A binder for this site on the plasmid stabilization system protein from the Microgenomates group faces a mixed chemical problem: aromatic rings lie among polar and charged groups, across strands, helices and loops. Covering the rings must be reconciled with finding partners for the polar groups that lose water. All structures and binding outcomes here are computational predictions, with no measurement behind them.

Target sequence: MSEIDEPIYHVFFTKTSHKQYQKLDKLTQKKVDKAILRLQESPNQPNTERLVGHPEAGYRYRIGNYRMLFDIYPDNEIYILHIWPRGKDYKK

Starting antibody Fv: VH: EVQLQQSGPELVKPGASVKISCKASGYTFTNYIMHWVKQSHGKSLEWVGYTYAFTGYSGYNQKFKSKATLTLDNSSRTAYMELRSLTSEDSAVYYCVREIHVEPGINLYYWGQGTTLTVSS VL: DIKMTQSPSSMYASLGERVTITCKASQGIDNYLSWFQQKPGKSPKTLIYRASNLMDGVPSRFSGSGSGQDYSLTISSLEYEDMGIYYCLQKFGGRPTFGAGTKLELK

Co-folded model of the target and the binder:
């Protein structure tokens, strides 16, 4: 369905996050899809946490046992950089 | 090899609509953003907008939002640009173009051969 | 939208000459600028990405420099195959916008 013309925020996946998305099971992919729809309205969501001083990304979105890392760019663009299991950041 | 094959030239009358196609091959269609660019006889280049097969959404240059509709068909790996209410000012060569990688900024690298649109009374 | 002012609009140069083309943005664009070349009857070809990164397969005589609002494309030693029109493109804030182009012709 292509009736929705333009969201408020435009969400993109990098090569890395595309690959990570493709490795997720279908249920988790559907949860990510819902998160993308919410981010398209605003990055300021209950599940969003700003990451200060992290080299990997400026923001983190909680999706169950996963974390979706993203940055916000001018003109309302959001780049999904990683989709990692909970706790991955700490171990690396 | 990445290839973008555009539909052939169009000669149309003012007020009509036209739908230009861009068939992609040589890459995973859902992983990349497809852009559309207008080149006028003054050699000026203008970004029209994009389609993104992964999300199914399009984004537009505000100048073209009332003129163009950008869509795609994942099964045929084809992007479309429909231009409506045509005037002589819409006469141009239109390109589909893919970024080399999806990343912040823009790096238009893989260009279609162009589609010439002539709007003539 | 960010306006790109490209200079010169056209120029003649001799083989072996050092050629410089400039683009000035109406605000800072944090090096989110590309350069491309278009030969007559052909699609554009990207030479430089992110102000200074040379694309694979582009000869090393091409280089890009600049920051903030001011950017340059340099051809260190002009070759016959370098004739064509050169454009800059920014994508930092607002919609992507192009410079008006620089037509480079053999003297």

The prefixes H: and L: mark the binder's heavy and light chains, each numbered sequentially, and unprefixed residues belong to the target. Initially, CDR-H2 covers the strand from His10 to Phe13 and nearby helical residues, CDR-H1 meets His18, and CDR-H3 reaches Tyr73 and Tyr79. H:Lys65 and L:Lys91 form salt bridges with Glu6 and Glu77, respectively. This Fv is the first working design, and each new design is built from and compared with the current one.

With H:Y52P + H:Y57Q + L:R95Q, predicted affinity decreases sharply. H:Tyr52 normally rests against Phe12 and hydrogen-bonds to His18 and the Phe13 backbone, while H:Tyr57 covers Ile4, Pro7, Leu37 and Gln40. L:Arg95 only grazes Asp75. The variant cannot be placed reliably, plausibly because both rings are lost and proline cannot supply those hydrogen bonds.

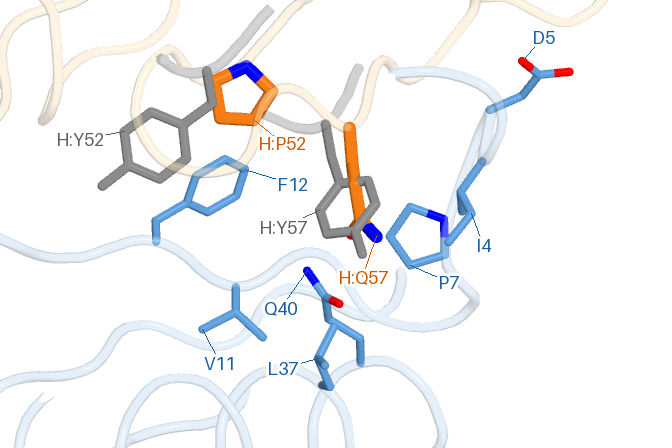
H:Y57Q and H:Y52P are overlaid on the earlier pose near Pro7, Phe12 and Gln40, with old side chains gray, new ones orange and target residues blue. These views use one predicted model apiece and draw its polar contacts as dashes; the discussion ignores those that don't recur across predictions.

H:N31Y + H:S58R + H:P104G is predicted to weaken binding greatly. The changes replace a compact amide against His18, add a long cation at the edge of Asp5 to Pro7, and remove the proline ring that meets Tyr73 and Tyr79. No dependable binding geometry emerges, and their effects cannot be separated.

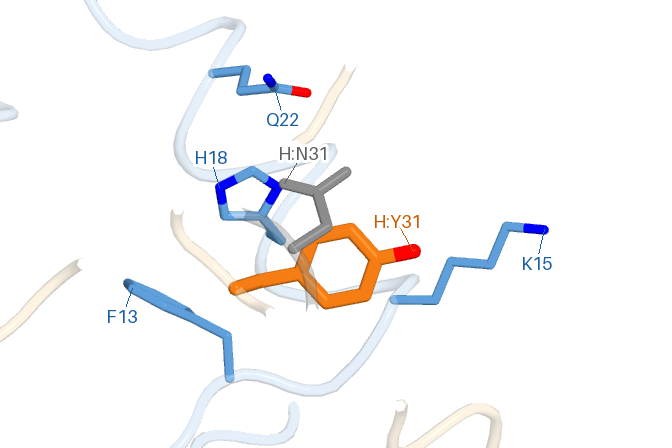
H:N31Y is shown near Phe13, Lys15, His18 and Gln22.

For H:F54P + H:Y57M + L:G93K, predicted affinity is higher. H:Pro54 keeps Phe13 and His18 but gives up Tyr21. H:Met57 retains Pro7 and Gln40 and trades Ile4 and Leu37 for His10, Val11 and Phe12, suggesting that a flexible, nonpolar chain suits the strand. L:Lys93 finds no lasting partner. New hydrogen bonds join H:Thr30 to Gln22 and H:Asn31 to the Phe13 and Thr14 backbone. All three changes enter the working design.

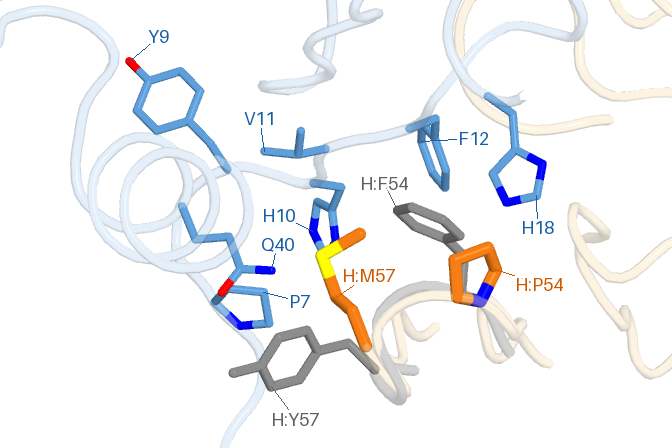
H:Y57M and H:F54P are shown with Pro7, His10, Phe12, His18 and Gln40.

H:P54F + H:V102P + L:K93N leaves predicted affinity essentially unchanged. H:Phe54 recovers Tyr21, position H:102 exchanges Phe12 for Thr14, and L:Asn93 meets Pro74. In a shifted pose, H:Tyr52 bonds to His18, but the recently gained bonds from H:Thr30 and H:Asn31 disappear. Gains and losses may cancel, and the changes are not retained.

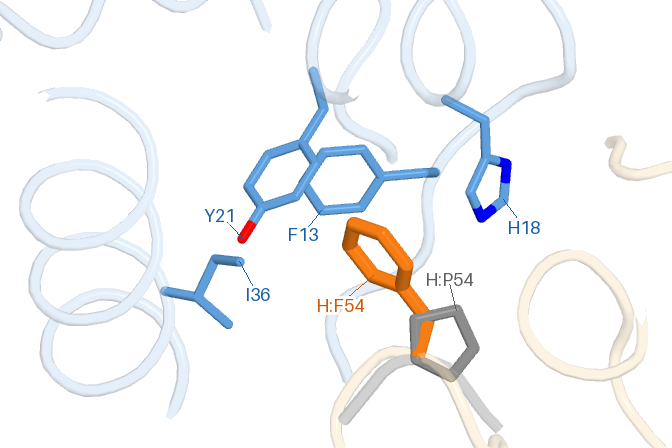
H:P54F is shown beside Phe13, His18, Tyr21 and Ile36.

H:N31A + H:S58D + H:P104A is computed to be strongly unfavorable, and its placement is uncertain. Alanine lacks the amide with which H:Asn31 can bond to the target backbone, and offers Tyr73 and Tyr79 less surface than proline. Aspartate at H:58 may also be repelled by Glu6.

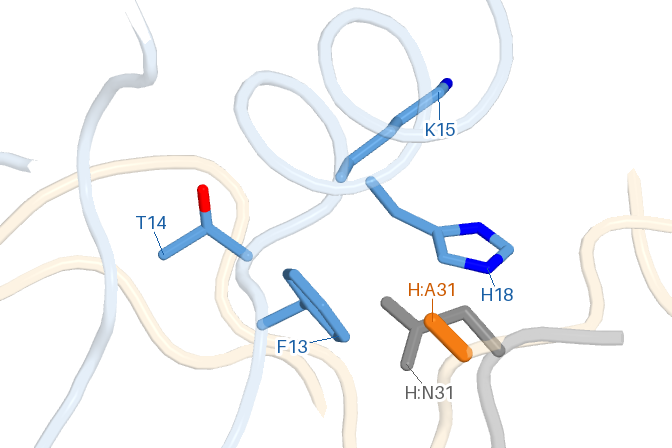
H:N31A is shown with Phe13, Thr14, Lys15 and His18.

Predicted affinity decreases steeply with H:Y50S + H:S58H + H:G59F, which yields no trustworthy complex. Serine is probably too short to replace H:Tyr50, which bonds to His10 and lies against both it and Phe12. The other changes insert rings where small residues skim Glu6, Pro7 and His10, and could crowd that edge.

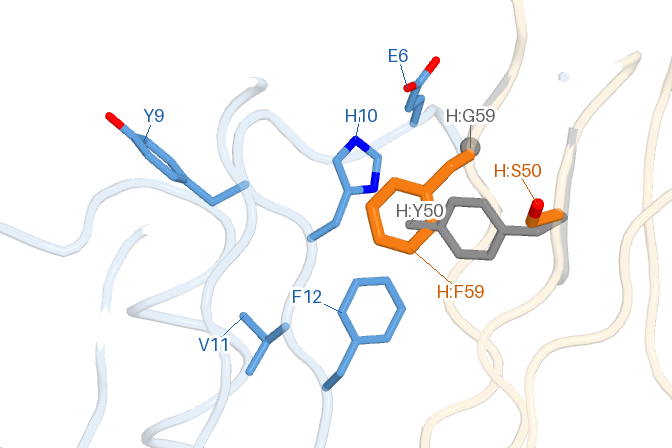
H:G59F and H:Y50S are overlaid on the earlier pose near Glu6, His10 and Phe12.

With H:M57Y + H:S58T + L:K93N, predicted affinity is lower. The restored tyrosine meets only Ile4, abandoning methionine's contacts with Pro7, the strand and Gln40. H:Thr58 loses touch with the target, and L:Asn93 just brushes Pro74 and Asp75. The pose moves, separating H:Thr30 from Gln22 and H:Pro54 from Phe13. The result is consistent with methionine fitting better, without isolating it.

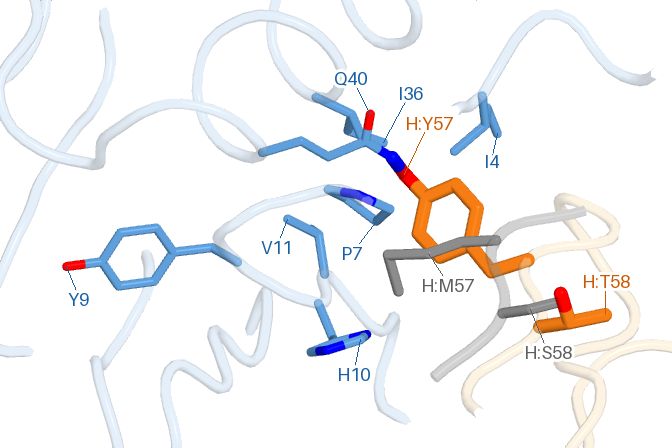
H:M57Y and H:S58T are shown with Ile4, Pro7, His10 and Gln40.

H:Y50R + L:G94D + L:R95S is predicted to weaken binding. H:Arg50 forms salt bridges with Glu6 and Asp75 and stays against His10, but loses tyrosine's hydrogen bond and Phe12 contact. L:Asp94 sits at the margin of the like-charged Asp75, while position L:95 remains unengaged. As the binder shifts, CDR-H1 loses contacts with Thr14, His18 and Gln22, which the new ion pairs apparently fail to offset.

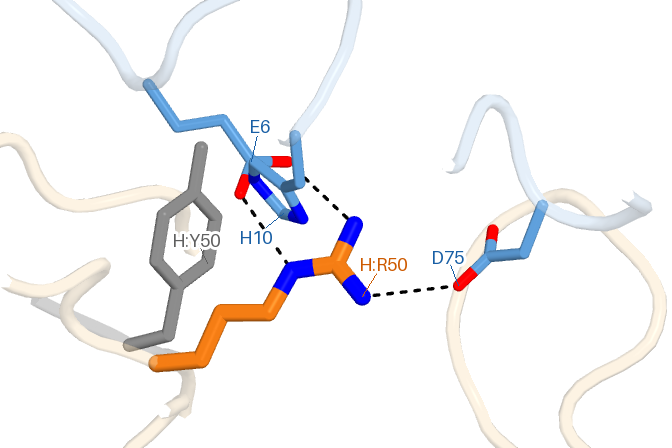
H:Y50R is shown near Glu6, His10 and Asp75, with the old binder overlaid on the new pose.

Predicted affinity increases with H:P54F + H:G59N + H:V102P. Phenylalanine again reaches Tyr21, H:Asn59 settles against His10, and H:Pro102 lightly borders Phe12 through Lys15 and Tyr79. H:His101 gains Lys15, although H:Thr30 loses its Gln22 bond and H:Tyr50 its packing against His10. The changes at H:54 and H:102 were neutral alongside L:K93N, so the difference plausibly comes from adding H:Asn59, keeping L:Lys93, or both. This becomes the working design.

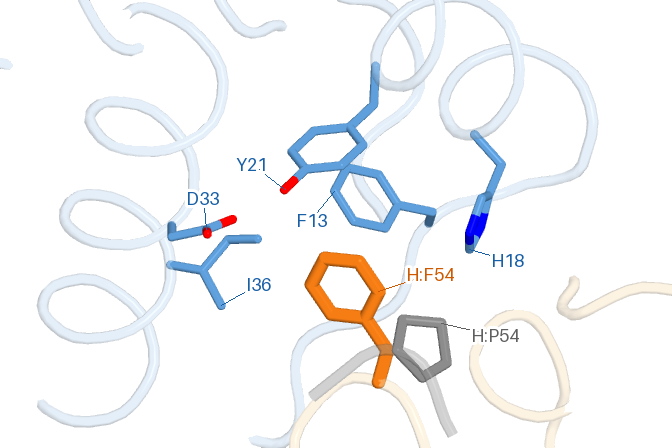
H:P54F is shown among Phe13, His18, Tyr21, Asp33 and Ile36.

For H:N31D + H:S58R + L:G94N, predicted affinity is far lower, with no credible pose. In the working design, H:Asn31 hydrogen-bonds to His18, H:Ser58 grazes His10, and the L:Gly94 backbone bonds to Asp75. Added charges or a less pliable CDR-L3 backbone could disturb this arrangement.

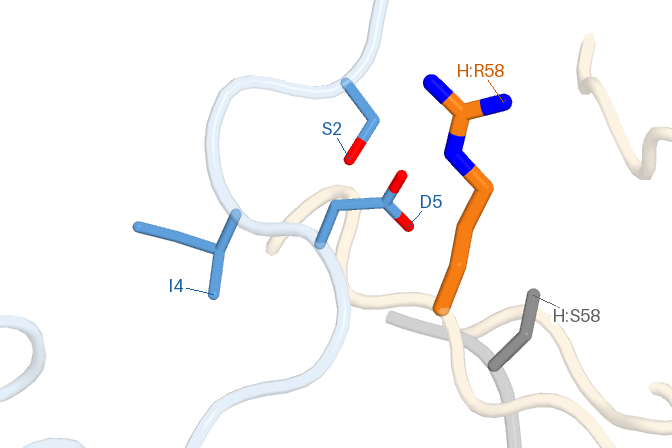
H:S58R is shown near Ser2, Ile4 and Asp5.

H:I33V + H:Y52T + L:F92D is predicted to weaken binding severely. Valine preserves the Phe12 contact, but H:Thr52 scarcely reaches Val11 and Phe12 and loses the Phe13 backbone bond. L:Asp92 gives up light contact with Pro74 and Asp75. H:Asn59 gains a bond to His10, while H:Glu103 loses its backbone bond to Tyr79. As with proline earlier, a short residue at H:52 seems unable to do tyrosine's double job.

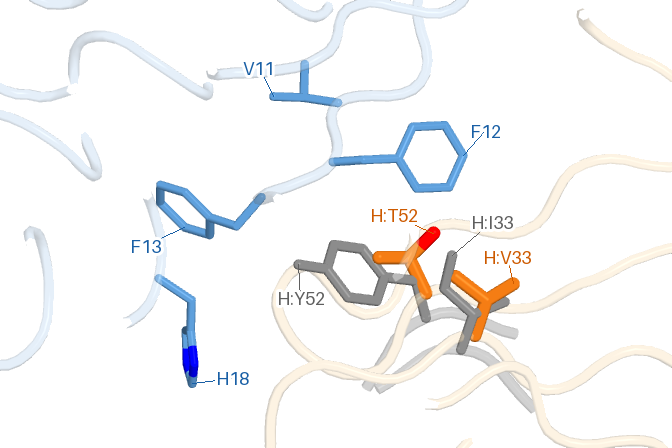
H:Y52T and H:I33V are shown with Val11, Phe12, Phe13 and His18.

H:P104W + L:Y32F + L:G94L is computed to be highly unfavorable, leaving the binding mode unresolved. Tryptophan may not fit where proline meets Tyr73 and Tyr79, and leucine could disrupt the glycine backbone's bond to Asp75. L:Y32F removes a hydroxyl from a residue only marginally in contact with Tyr73.

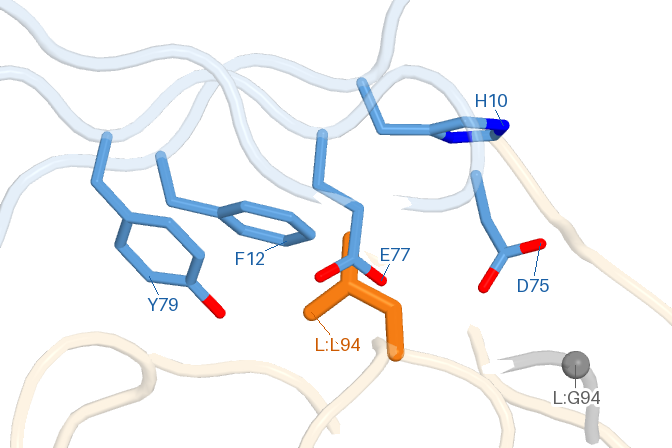
L:G94L is overlaid on the earlier pose near Asp75, Glu77 and Tyr79.

With H:N31D alone, predicted affinity decreases drastically and the binder is no longer placed convincingly. Aspartate nearly matches the shape of the asparagine beside His18, but is charged and cannot donate a side-chain hydrogen bond. A compact, neutral donor therefore seems to be needed, which also fits the designs carrying alanine or tyrosine here.

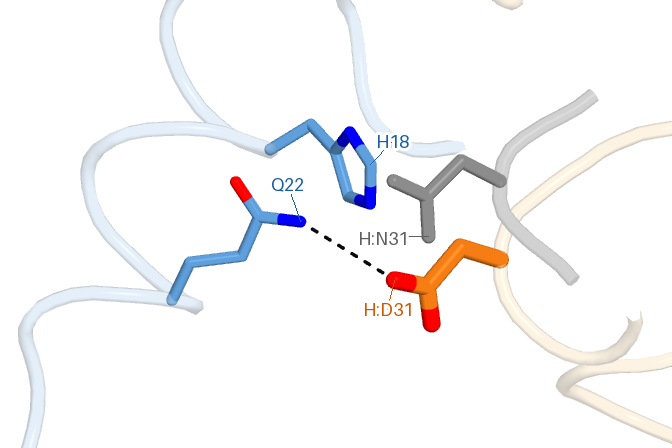
H:N31D is shown beside His18 and Gln22.

The single change H:T28S is predicted to strengthen binding and joins the working design. It removes a methyl group in CDR-H1, but neither residue holds a contact with the target, so the contacts do not explain the gain.

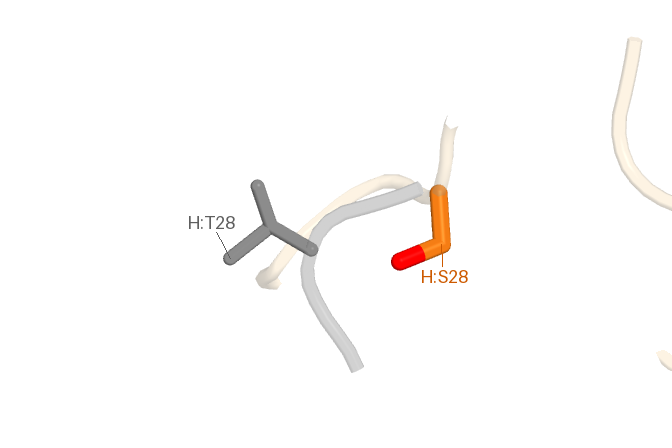
H:T28S is shown with the old binder overlaid on the new pose and no target residue close enough to draw.

Predicted affinity is much lower for H:T30I + H:M57Y + H:N59G, and no reliable pose is found. Isoleucine replaces a hydroxyl-bearing residue at the fringe of His18 and Gln22, tyrosine displaces methionine from Pro7 and Gln40, and glycine removes the side chain against His10. Tyrosine and glycine both occur in the starting Fv, so the loss may reflect H:Ile30 or the altered context.

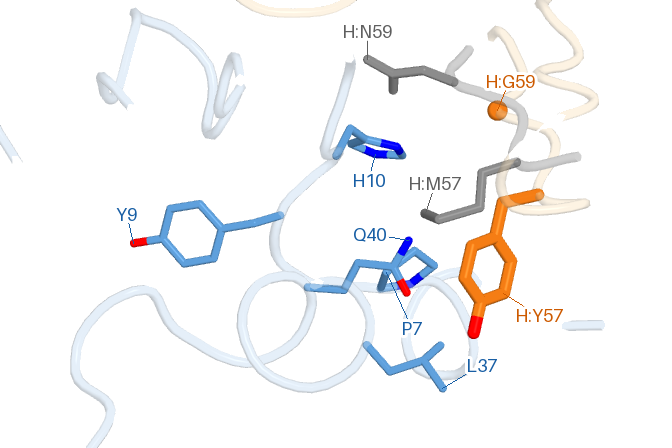
H:M57Y and H:N59G are shown near Pro7, His10, Leu37 and Gln40.

With H:S58T + H:P102G + L:K93N, predicted affinity decreases greatly. Position H:58 still skims His10, but H:Gly102 borders only Thr14 and Lys15, and L:Asn93 lacks the contact that lysine now makes with Pro74. The H:Asn31 bond to Thr14, the H:His101 contact with Lys15 and the L:Gly94 bond to Asp75 also vanish, perhaps because the CDR3 loops are less well positioned.

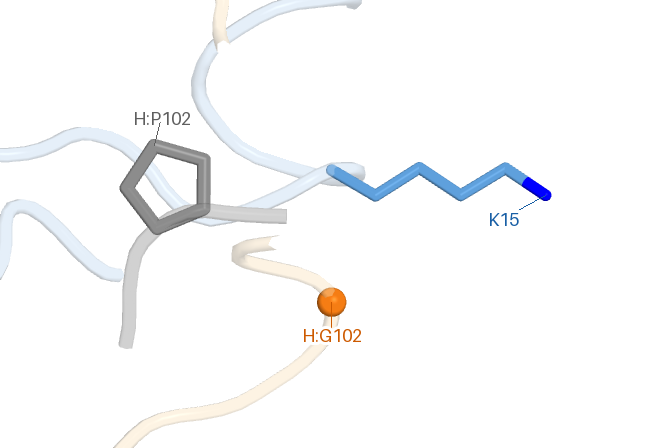
H:P102G is shown near Lys15, with the old binder overlaid on the new pose.

The best design carries H:T28S + H:Y57M + H:G59N + H:V102P + L:G93K. Its predicted affinity is far higher than that of the starting Fv, and its interface is modelled with confidence.

Final sequence: VH: EVQLQQSGPELVKPGASVKISCKASGYSFTNYIMHWVKQSHGKSLEWVGYTYAFTGMSNYNQKFKSKATLTLDNSSRTAYMELRSLTSEDSAVYYCVREIHPEPGINLYYWGQGTTLTVSS VL: DIKMTQSPSSMYASLGERVTITCKASQGIDNYLSWFQQKPGKSPKTLIYRASNLMDGVPSRFSGSGSGQDYSLTISSLEYEDMGIYYCLQKFKGRPTFGAGTKLELK

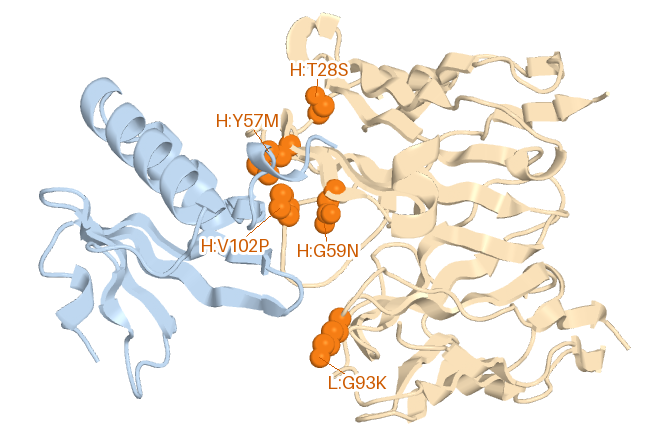
The final complex has the target in pale blue, the binder in pale orange and side chains that differ from the start as orange spheres.

The predictions favor a binder that covers the target's rings while hydrogen-bonding to its strand backbone. The clearest requirement is a compact, neutral amide at H:31, against His18 and bonded to the Phe13 and Thr14 backbone. Other preferences rest mostly on combined changes. H:Ile33, H:Tyr50 and H:Tyr52 surround Phe12, with the tyrosines also bonding to Glu77 and the Phe13 backbone, respectively. H:Phe54 spans Phe13, His18 and Tyr21, although proline is tolerated there. Flexible H:Met57 suits Pro7 and Gln40, H:Asn59 meets His10, and compact H:Pro104 fits Tyr73 and Tyr79. At the edges, H:Lys65 and L:Lys91 pair with Glu6 and Glu77, L:Lys93 meets Pro74, and L:Gly94 offers its backbone to Asp75.

The predictions argue against aspartate at H:31 and, less directly, against shrinking the tyrosines around Phe12, enlarging H:Ser58 or L:Gly94, or replacing H:Pro104. Extra salt bridges appear to be a poor trade when they come at the cost of the contacts around Phe12 and His18.